Interviewer: The target is a nucleotidase from Actinomycetota, possibly just one domain of it.

Target sequence: MRLGIDLDGVVANFNAGWMRRYNDEYGTDLKPEMVHSWDAFVPLTRFDTNAEFWEWAQNAGGRGLFRDLPLYPDALESLTRLSGAHKIVIITTKPRWATAETFAWIADNEIPTREVHITRRKWEVDCDVYLDDGPHNLDSLVLERPDRTVCRFIRPWNEPVPGAIDVDSWDIFETLVNGRFS

Starting binder: DDDDDDDLRRLIHDLMEQFYDAFEALNSDDDDDDDDDYDISMRTDEIGNTVILKLKDNDGNIYIKVYDLSQ

Structure prediction before any mutation:
């Protein structure tokens, strides 16, 4: 099967990545466990708007924020196992300035994929199963691909989406995918 | 074969950077970057002999570069 896999919040720990840089710069102690809603940058930071957060993120220095994101603990191992029987298709939404950093991140972390899409219109990439954490992406996928399997990776910042199947771990996702393949 | 896979991933990364940099040089007239709705894709065949890079800009223009790595 073709498995459409999101990066940030699913494979790449975006909150751990930006919080490490933010804490180093401002002397704070933000932790990913503090995030309980989508795009919750203003309540947690000194920024007055989400646009200020993204401007800061763009100018984060070094190899760039999106190149240095840590992996979630089980993600790469599960993707590697799944790639033996399925095609891993990365479908991610990024700001334009993060494009090169994202491809570098995929290469640096040896993500087992031969197909990458950076797009807001994820439903236009044809996959059998989609895995995402973003409320807007989940809504769009369920609406536009009603005959496909859409999985929500349960995170503190998202809520159940009608028509999406909830998964709370990589083990559950693998079980779902391998059960459908047979 | 693992060394060949690592080399291929690094090559694809370098090709994508060059492709994206060339595109940015052609379209460097806009300072509203965060709202741009670009679609970018990369794919390879199963042998790794062909890399297809595609970009679709906000105006619907499509830019494609195909690399034959089989030399």
């Amino acid at each position: 099967m073709r498995l459409g896999i999101d990066l940030d919040g699913v494979v790449a720990n975006f909150n751990a990545g930006w919080m490490r840089r933010y804490n180093d710069e401002y002397g704070t102690d933000l932790k990913p466990e503090m995030v309980h809603s989508w795009d919750a940058f203003v309540p947690l930071t000194r920024f007055d708007t989400n646009a200020e957060f993204w401007e800061w993120a763009q100018n984060a220095g070094g190899r760039g924020l999106f190149r240095d994101l840590p992996l979630y603990p089980d993600a790469l191992e599960s993707l590697t196992r799944l790639s033996g029987a399925h095609k891993i298709v990365i479908i991610t939404t990024k700001p334009r300035w993060a494009t090169a950093e994202t491809f570098a991140w995929i290469a640096d972390n040896e993500i087992p994929t031969r197909e990458v899409h950076i797009t807001r219109r994820k439903w236009e990439v044809d996959c059998d199963v989609y895995l995402d954490d973003g409320p807007h992406n989940l809504d769009s996928l369920v609406l536009e691909r009603p005959d496909r399997t859409v999985c929500r990776f349960i995170r503190p910042w998202n809520e159940p989406v009608p028509g999406a199947i909830d998964v709370d771990s990589w083990d559950i996702f693998e079980t779902l995918v391998n059960g459908r393949f047979s | 074969d693992d060394d060949d896979d690592d080399d291929l991933r690094r090559l694809i990364h370098d090709l994508m950077e060059q492709f994206y940099d060339a595109f940015e040089a052609l379209n460097s007239d806009d300072d509203d970057d965060d709202d741009d709705d670009y679609d970018i894709s990369m794919r390879t065949d199963e042998i790794g002999n062909t890399v297809i890079l595609k970009l679709k800009d906000n105006d619907g223009n499509i830019y494609i570069k195909v690399y034959d790595l089989s030399q």

Designer: All structures and binding changes here come from computer predictions of each variant's interface, not from measurement.

Interviewer: Are the binder mutations D33V, D35A and M42F expected to raise or lower affinity?

Designer: They're expected to lower it. The variant has no reliable pose, so the cause is unclear. D33 and D35 made little contact, whereas M42, in the first strand, lay against target F103, R114 and V116. We keep the starting design.

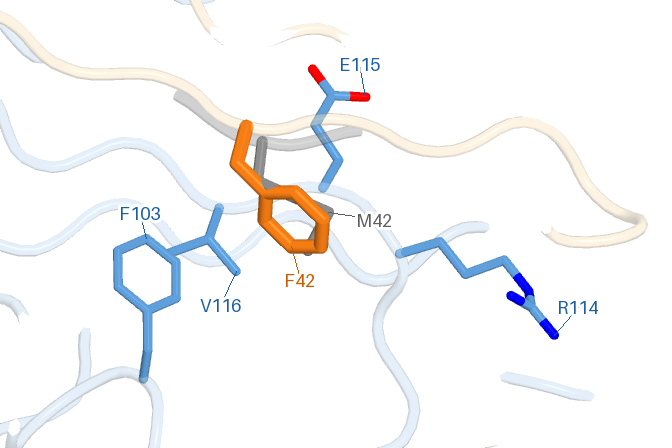
M42F near target F103, R114, E115 and V116, with the old side chain gray, the new one orange and target residues blue. Dashes in these pictures mark polar contacts in a single prediction; the discussion ignores those that don't recur across predictions.

Interviewer: How would H13M, R43E and T44E fare against the starting design?

Designer: Likely on par, so they aren't kept. In the first helix, methionine covers target F103 and A104 as H13 did. E44 forms a salt bridge with target R114, but E43 sits beside the like-charged target E115, so the effects may cancel.

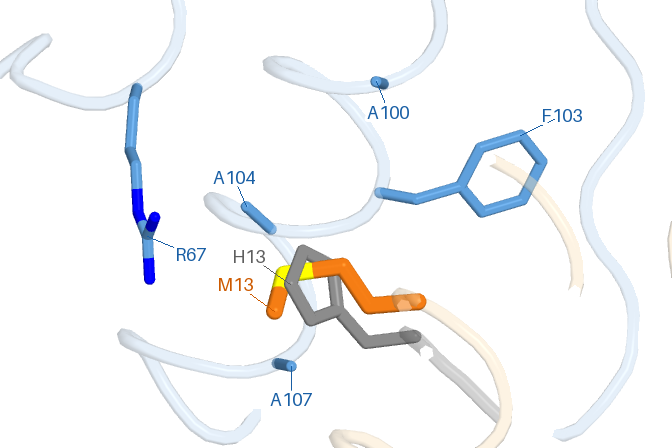
H13M near target F103, A104 and A107.

Interviewer: Would R9L, M16Y, D36F and I40L be an upgrade?

Designer: Yes, a predicted upgrade, and it becomes the current lead. In the binder's loop, D36 hardly reached the target, while F36 nestles against target T93, K94, P95 and R120. L40 adds packing on target I118, Y16 shifts from target F103 to A100, and L9 makes less contact than arginine did. Extra nonpolar burial plausibly helps, though no mutation is isolated.

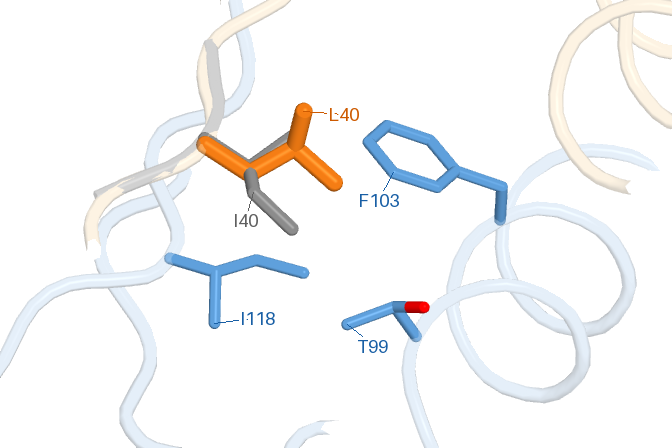
I40L near target T99, F103 and I118.

Interviewer: What is expected of F23E, Y38L and D39R?

Designer: Much weaker predicted binding, with no trustworthy pose. Y38 rested on target P95, R96, T99 and I118, and D39 paired with target R121. Removing the ring and putting arginine opposite arginine could both hurt, as could charging F23, which lay on target R96 and T99.

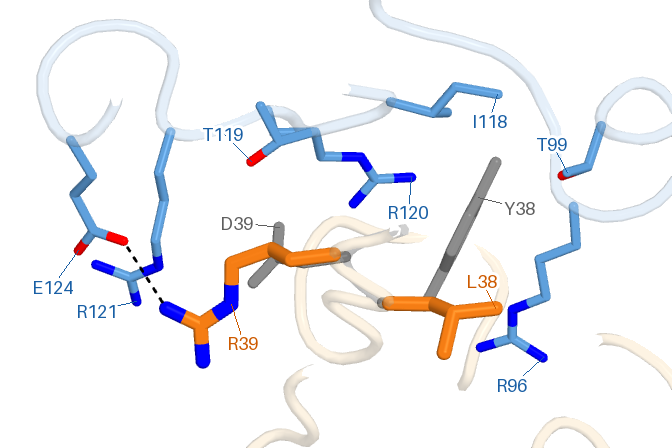
D39R and Y38L near target R96, I118, T119 and R121.

Interviewer: How would the binder do with D37N, T44I and L53F?

Designer: Likely far better, making this the current lead. I44 keeps its backbone hydrogen bond with target R114 and now packs against it too. F53, in the second strand, just reaches target F103, and binder R10 gains a salt bridge to target D108. These gains seem to outweigh losing D37's bridge to target R120.

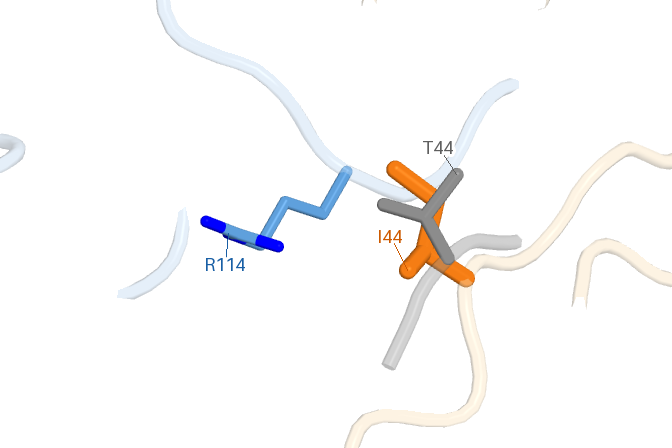
T44I beside target R114.

Interviewer: Suppose we swap in D6I, H13E, Y38F and L40I. An upgrade?

Designer: No, a predicted downgrade. E13 leaves target F103 and A104, I40 loses target T99, and I6 makes no lasting contact. F38 keeps the ring's packing but cannot hydrogen-bond to the backbone of target K94. Binder R10's salt bridge also goes, so the first helix may be seated less well.

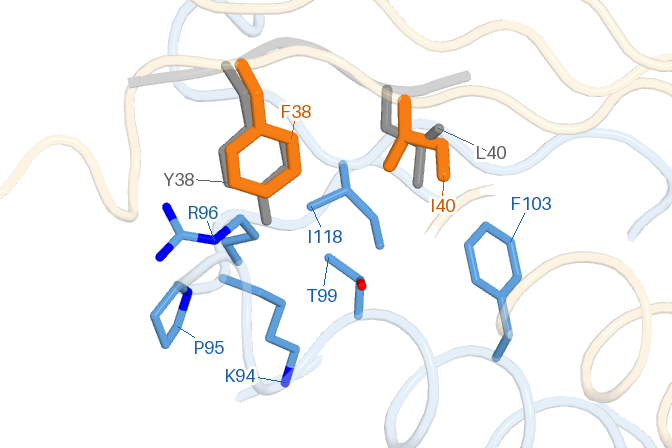
Y38F and L40I near target P95, T99, F103 and I118.

Interviewer: Should D32A, S41N, R43F and F53L strengthen or weaken binding?

Designer: They're expected to weaken it greatly. N41 and F43 both add contact with target H117. However, A32 gives up a salt bridge to target R96, L53 no longer reaches target F103, and binder R10 loses target D108. Those losses apparently matter more.

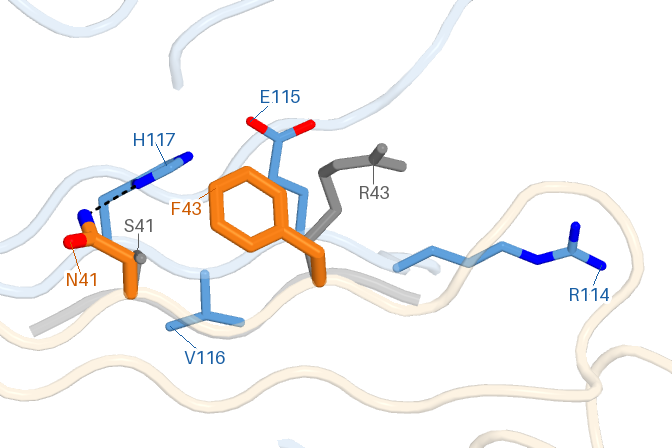
R43F and S41N near target E115 and H117.

Interviewer: How would F23Y, D39Q and L40V compare with the current lead?

Designer: Likely worse. The shorter V40 still touches target F103, but no longer packs on T99 or I118. Q39 trades the salt bridge with target R121 for a hydrogen bond to target E124, and Y23 loses a faint contact. An underfilled nonpolar patch and a missing charge pair are plausible causes.

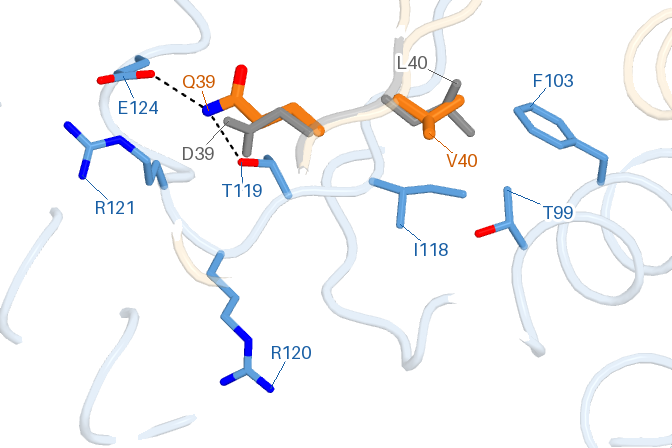
L40V and D39Q near target F103, I118, R121 and E124.

Interviewer: Would L9R, H13Y, Y16M and I44V be a step up?

Designer: No, a predicted step down. M16 keeps target F103 but loses tyrosine's hydrogen bond to target T99 and its packing on T99 and A100. R9 leaves target A107, and Y13 only grazes the surface. V44 retains isoleucine's contacts, which points toward the helix mutations.

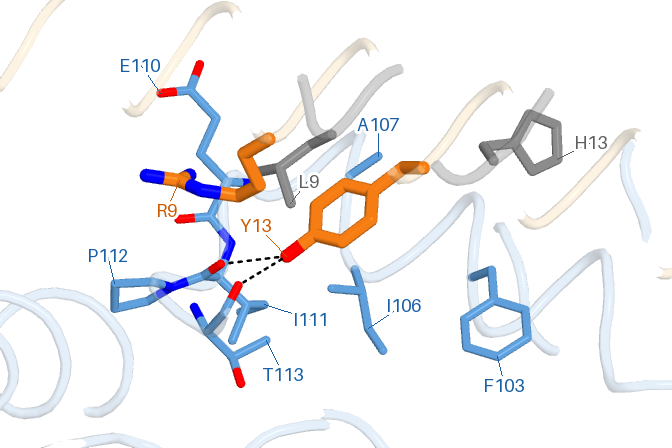
H13Y and L9R near target F103, A107 and E110.

Interviewer: Are I12L, D35A, F36L and M42R expected to help or hurt?

Designer: They're expected to hurt badly, and no dependable pose emerges. D35 had a salt bridge to target R96, F36 covered target T93 through P95, and both I12 and M42 met target F103. Putting a charge against that ring is one suspect among several.

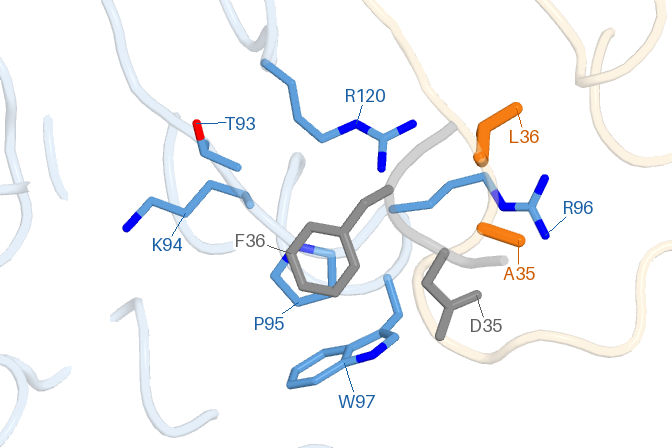
F36L and D35A near target K94, P95 and R96, with the variant laid onto the earlier design's pose.

Interviewer: How would a binder with F23R, Y38F and E46D fare?

Designer: Likely better, and it becomes the current lead. F38 keeps its packing on target P95, R96, T99 and I118, so tyrosine's hydroxyl looks dispensable. D46 pairs with target K87, where glutamate paired with R114. R23 only brushes target A100, but nearby binder L26 settles onto target R96 and T99. The credit can't be divided.

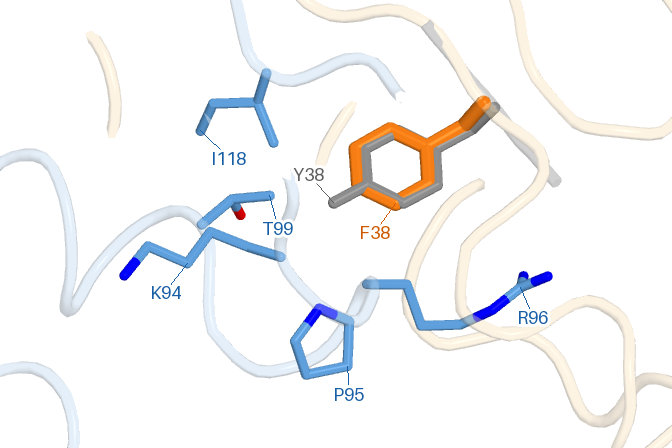
Y38F near target P95, R96, T99 and I118.

Interviewer: Suppose we introduce N37G, F38M and M42F. An improvement?

Designer: No, a large predicted loss, and the pose shifts. Position 37 contributes little contact either way, but M38 merely skims target I118, abandoning the rest of the ring's site. F42 keeps target F103 while losing packing on E115 and V116. Ring and flexible chain don't appear interchangeable here.

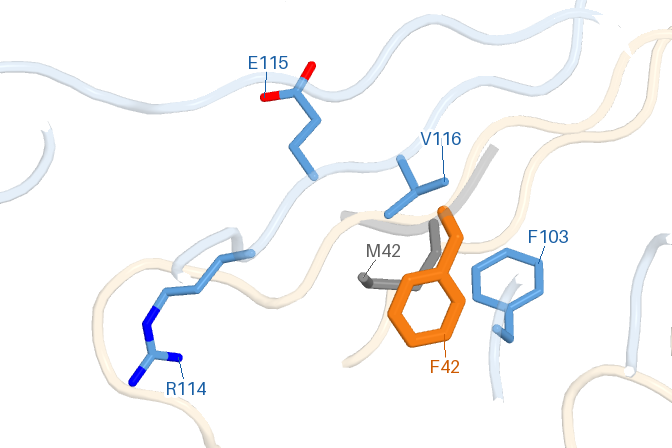
M42F near target F103, E115 and V116.

Interviewer: Which way should D6I, H13E, L26A and S41I move affinity?

Designer: Sharply down, by prediction, with a shifted pose. I41 still meets target H117, but I6 and E13 again lose contact, and A26, in the second helix, lets go of target R96 and T99. Glutamate probably suits the nonpolar surface facing position 13 poorly, given that methionine held on there.

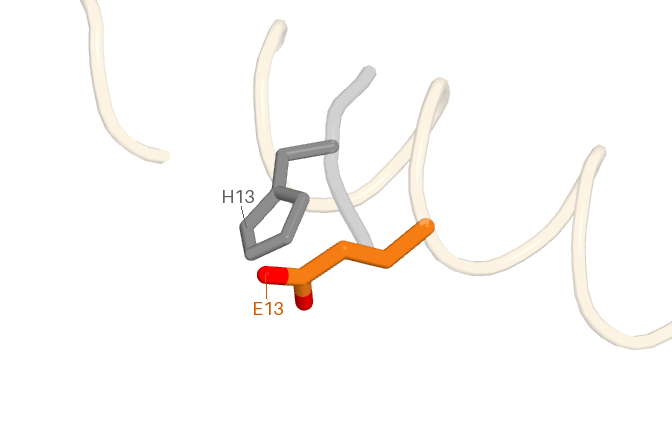
H13E, with the old binder laid onto the new pose and no target residue close enough to draw.

Interviewer: How would L8F, L26I and F36Y do against the current lead?

Designer: Likely worse. Y36 keeps phenylalanine's contacts and adds target R120. But I26 loses target T99, F8 drops a faint contact with target R114, and binder I12 comes off target F103. The cost may therefore lie in the helices.

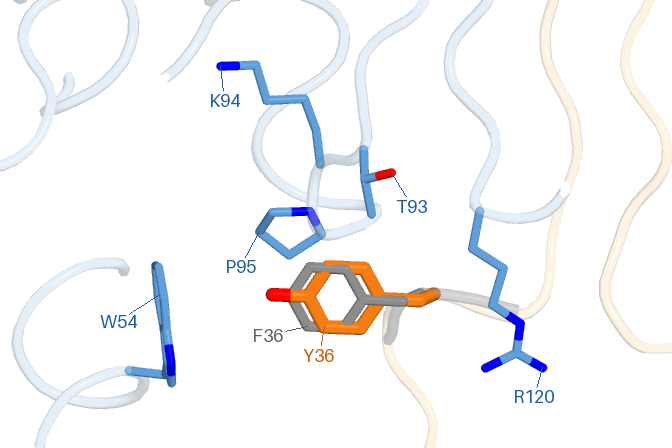
F36Y near target T93, K94, P95 and R120.

Interviewer: Would D34Y, F38K, S41Y and R43N be an upgrade?

Designer: No, a severe predicted downgrade, without a credible pose. K38 replaces a well-packed ring with a positive charge where target R96 lies, a likely mismatch. S41 and R43 lay against target H117 and E115, so those mutations may contribute too. D34 had no stable contact.

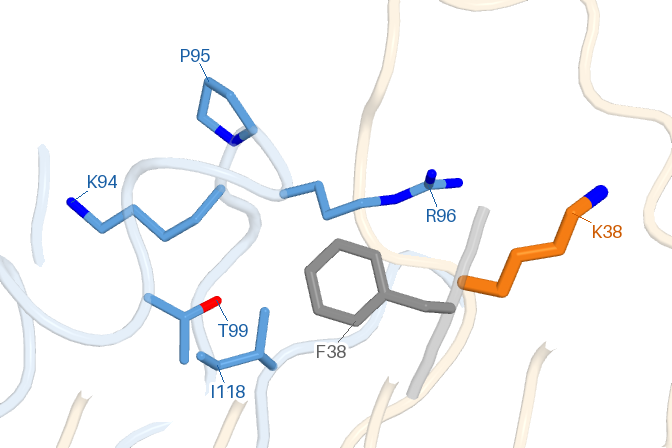
F38K near target P95, R96, T99 and I118.

Interviewer: Are L9Q, F36E, F38E and M42Y expected to enhance or reduce affinity?

Designer: They're expected to reduce it greatly. E38 does form a salt bridge with target R96, but both loop rings' packing is largely gone. Q9 loses target I106 and E110, and Y42 loses target E115. Charge pairing seems a poor substitute for that buried surface.

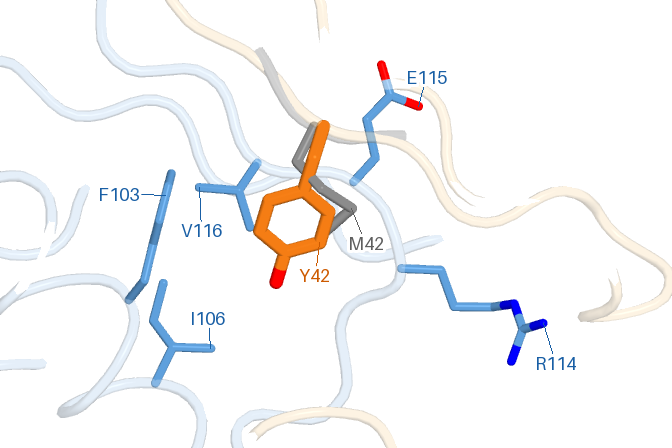
M42Y near target F103, E115 and V116.

Interviewer: How would the binder fare with L9F, I12L and L40M?

Designer: Likely far worse. M40 preserves leucine's contacts, but F9 only skims target I106, A107 and E110, and L12 leaves target F103. Binder H13 also loses that ring, and R10 loses its salt bridge. Even nonpolar swaps seem able to unsettle this helix.

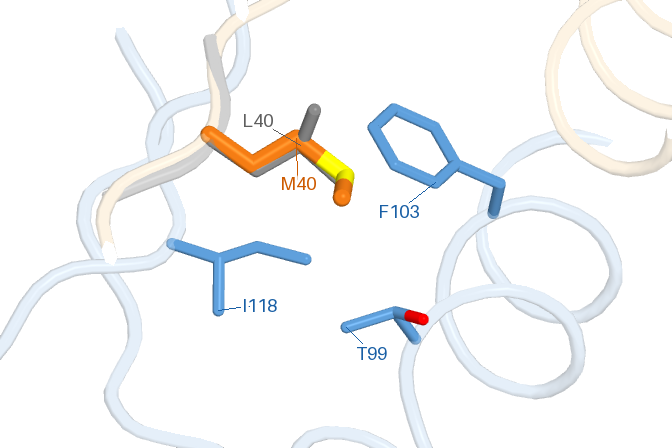
L40M near target T99, F103 and I118.

Interviewer: Which design comes out best overall?

Designer: The lead from round eleven, which also carries the mutations of rounds three and five. It is predicted to bind far better than the start, with a confidently modelled interface.

Final binder: DDDDDDDLLRLIHDLYEQFYDAREALNSDDDDDDDFNFDLSMRIDDIGNTVIFKLKDNDGNIYIKVYDLSQ

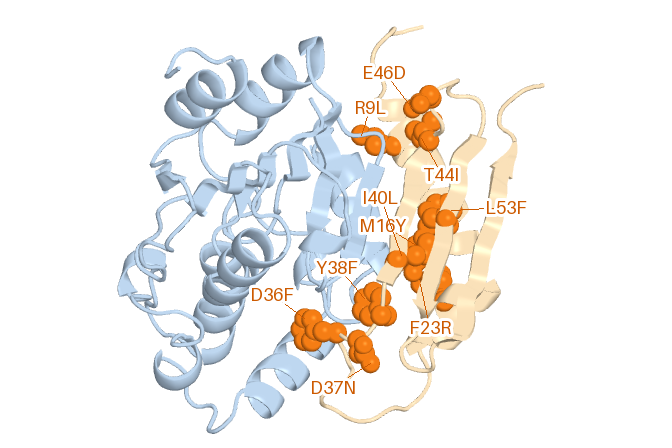
The final complex, with the target pale blue, the binder pale orange and side chains that differ from the start as orange spheres.

Interviewer: What does this target want from a binder?

Designer: The predictions favor a strand whose backbone pairs with target R114, V116 and I118, using binder I44, M42 and L40. Around target F103 they favor well-fitted, mostly nonpolar side chains: L40 and M42, joined by I12, H13, Y16 and F53, with L9 further along the target's helix. They also favor aromatic rings at binder 36 and 38 against the target's P95 loop, and leucine at 26. Salt bridges complete the interface, notably binder R10 to target D108, D35 to R96, and D39 to R121.

Mutations always came in groups, so individual effects remain inferences. Still, the predictions argue against losing either loop ring, putting a ring or a charge at 42, branching close to the backbone at 40, or placing glutamate at 13.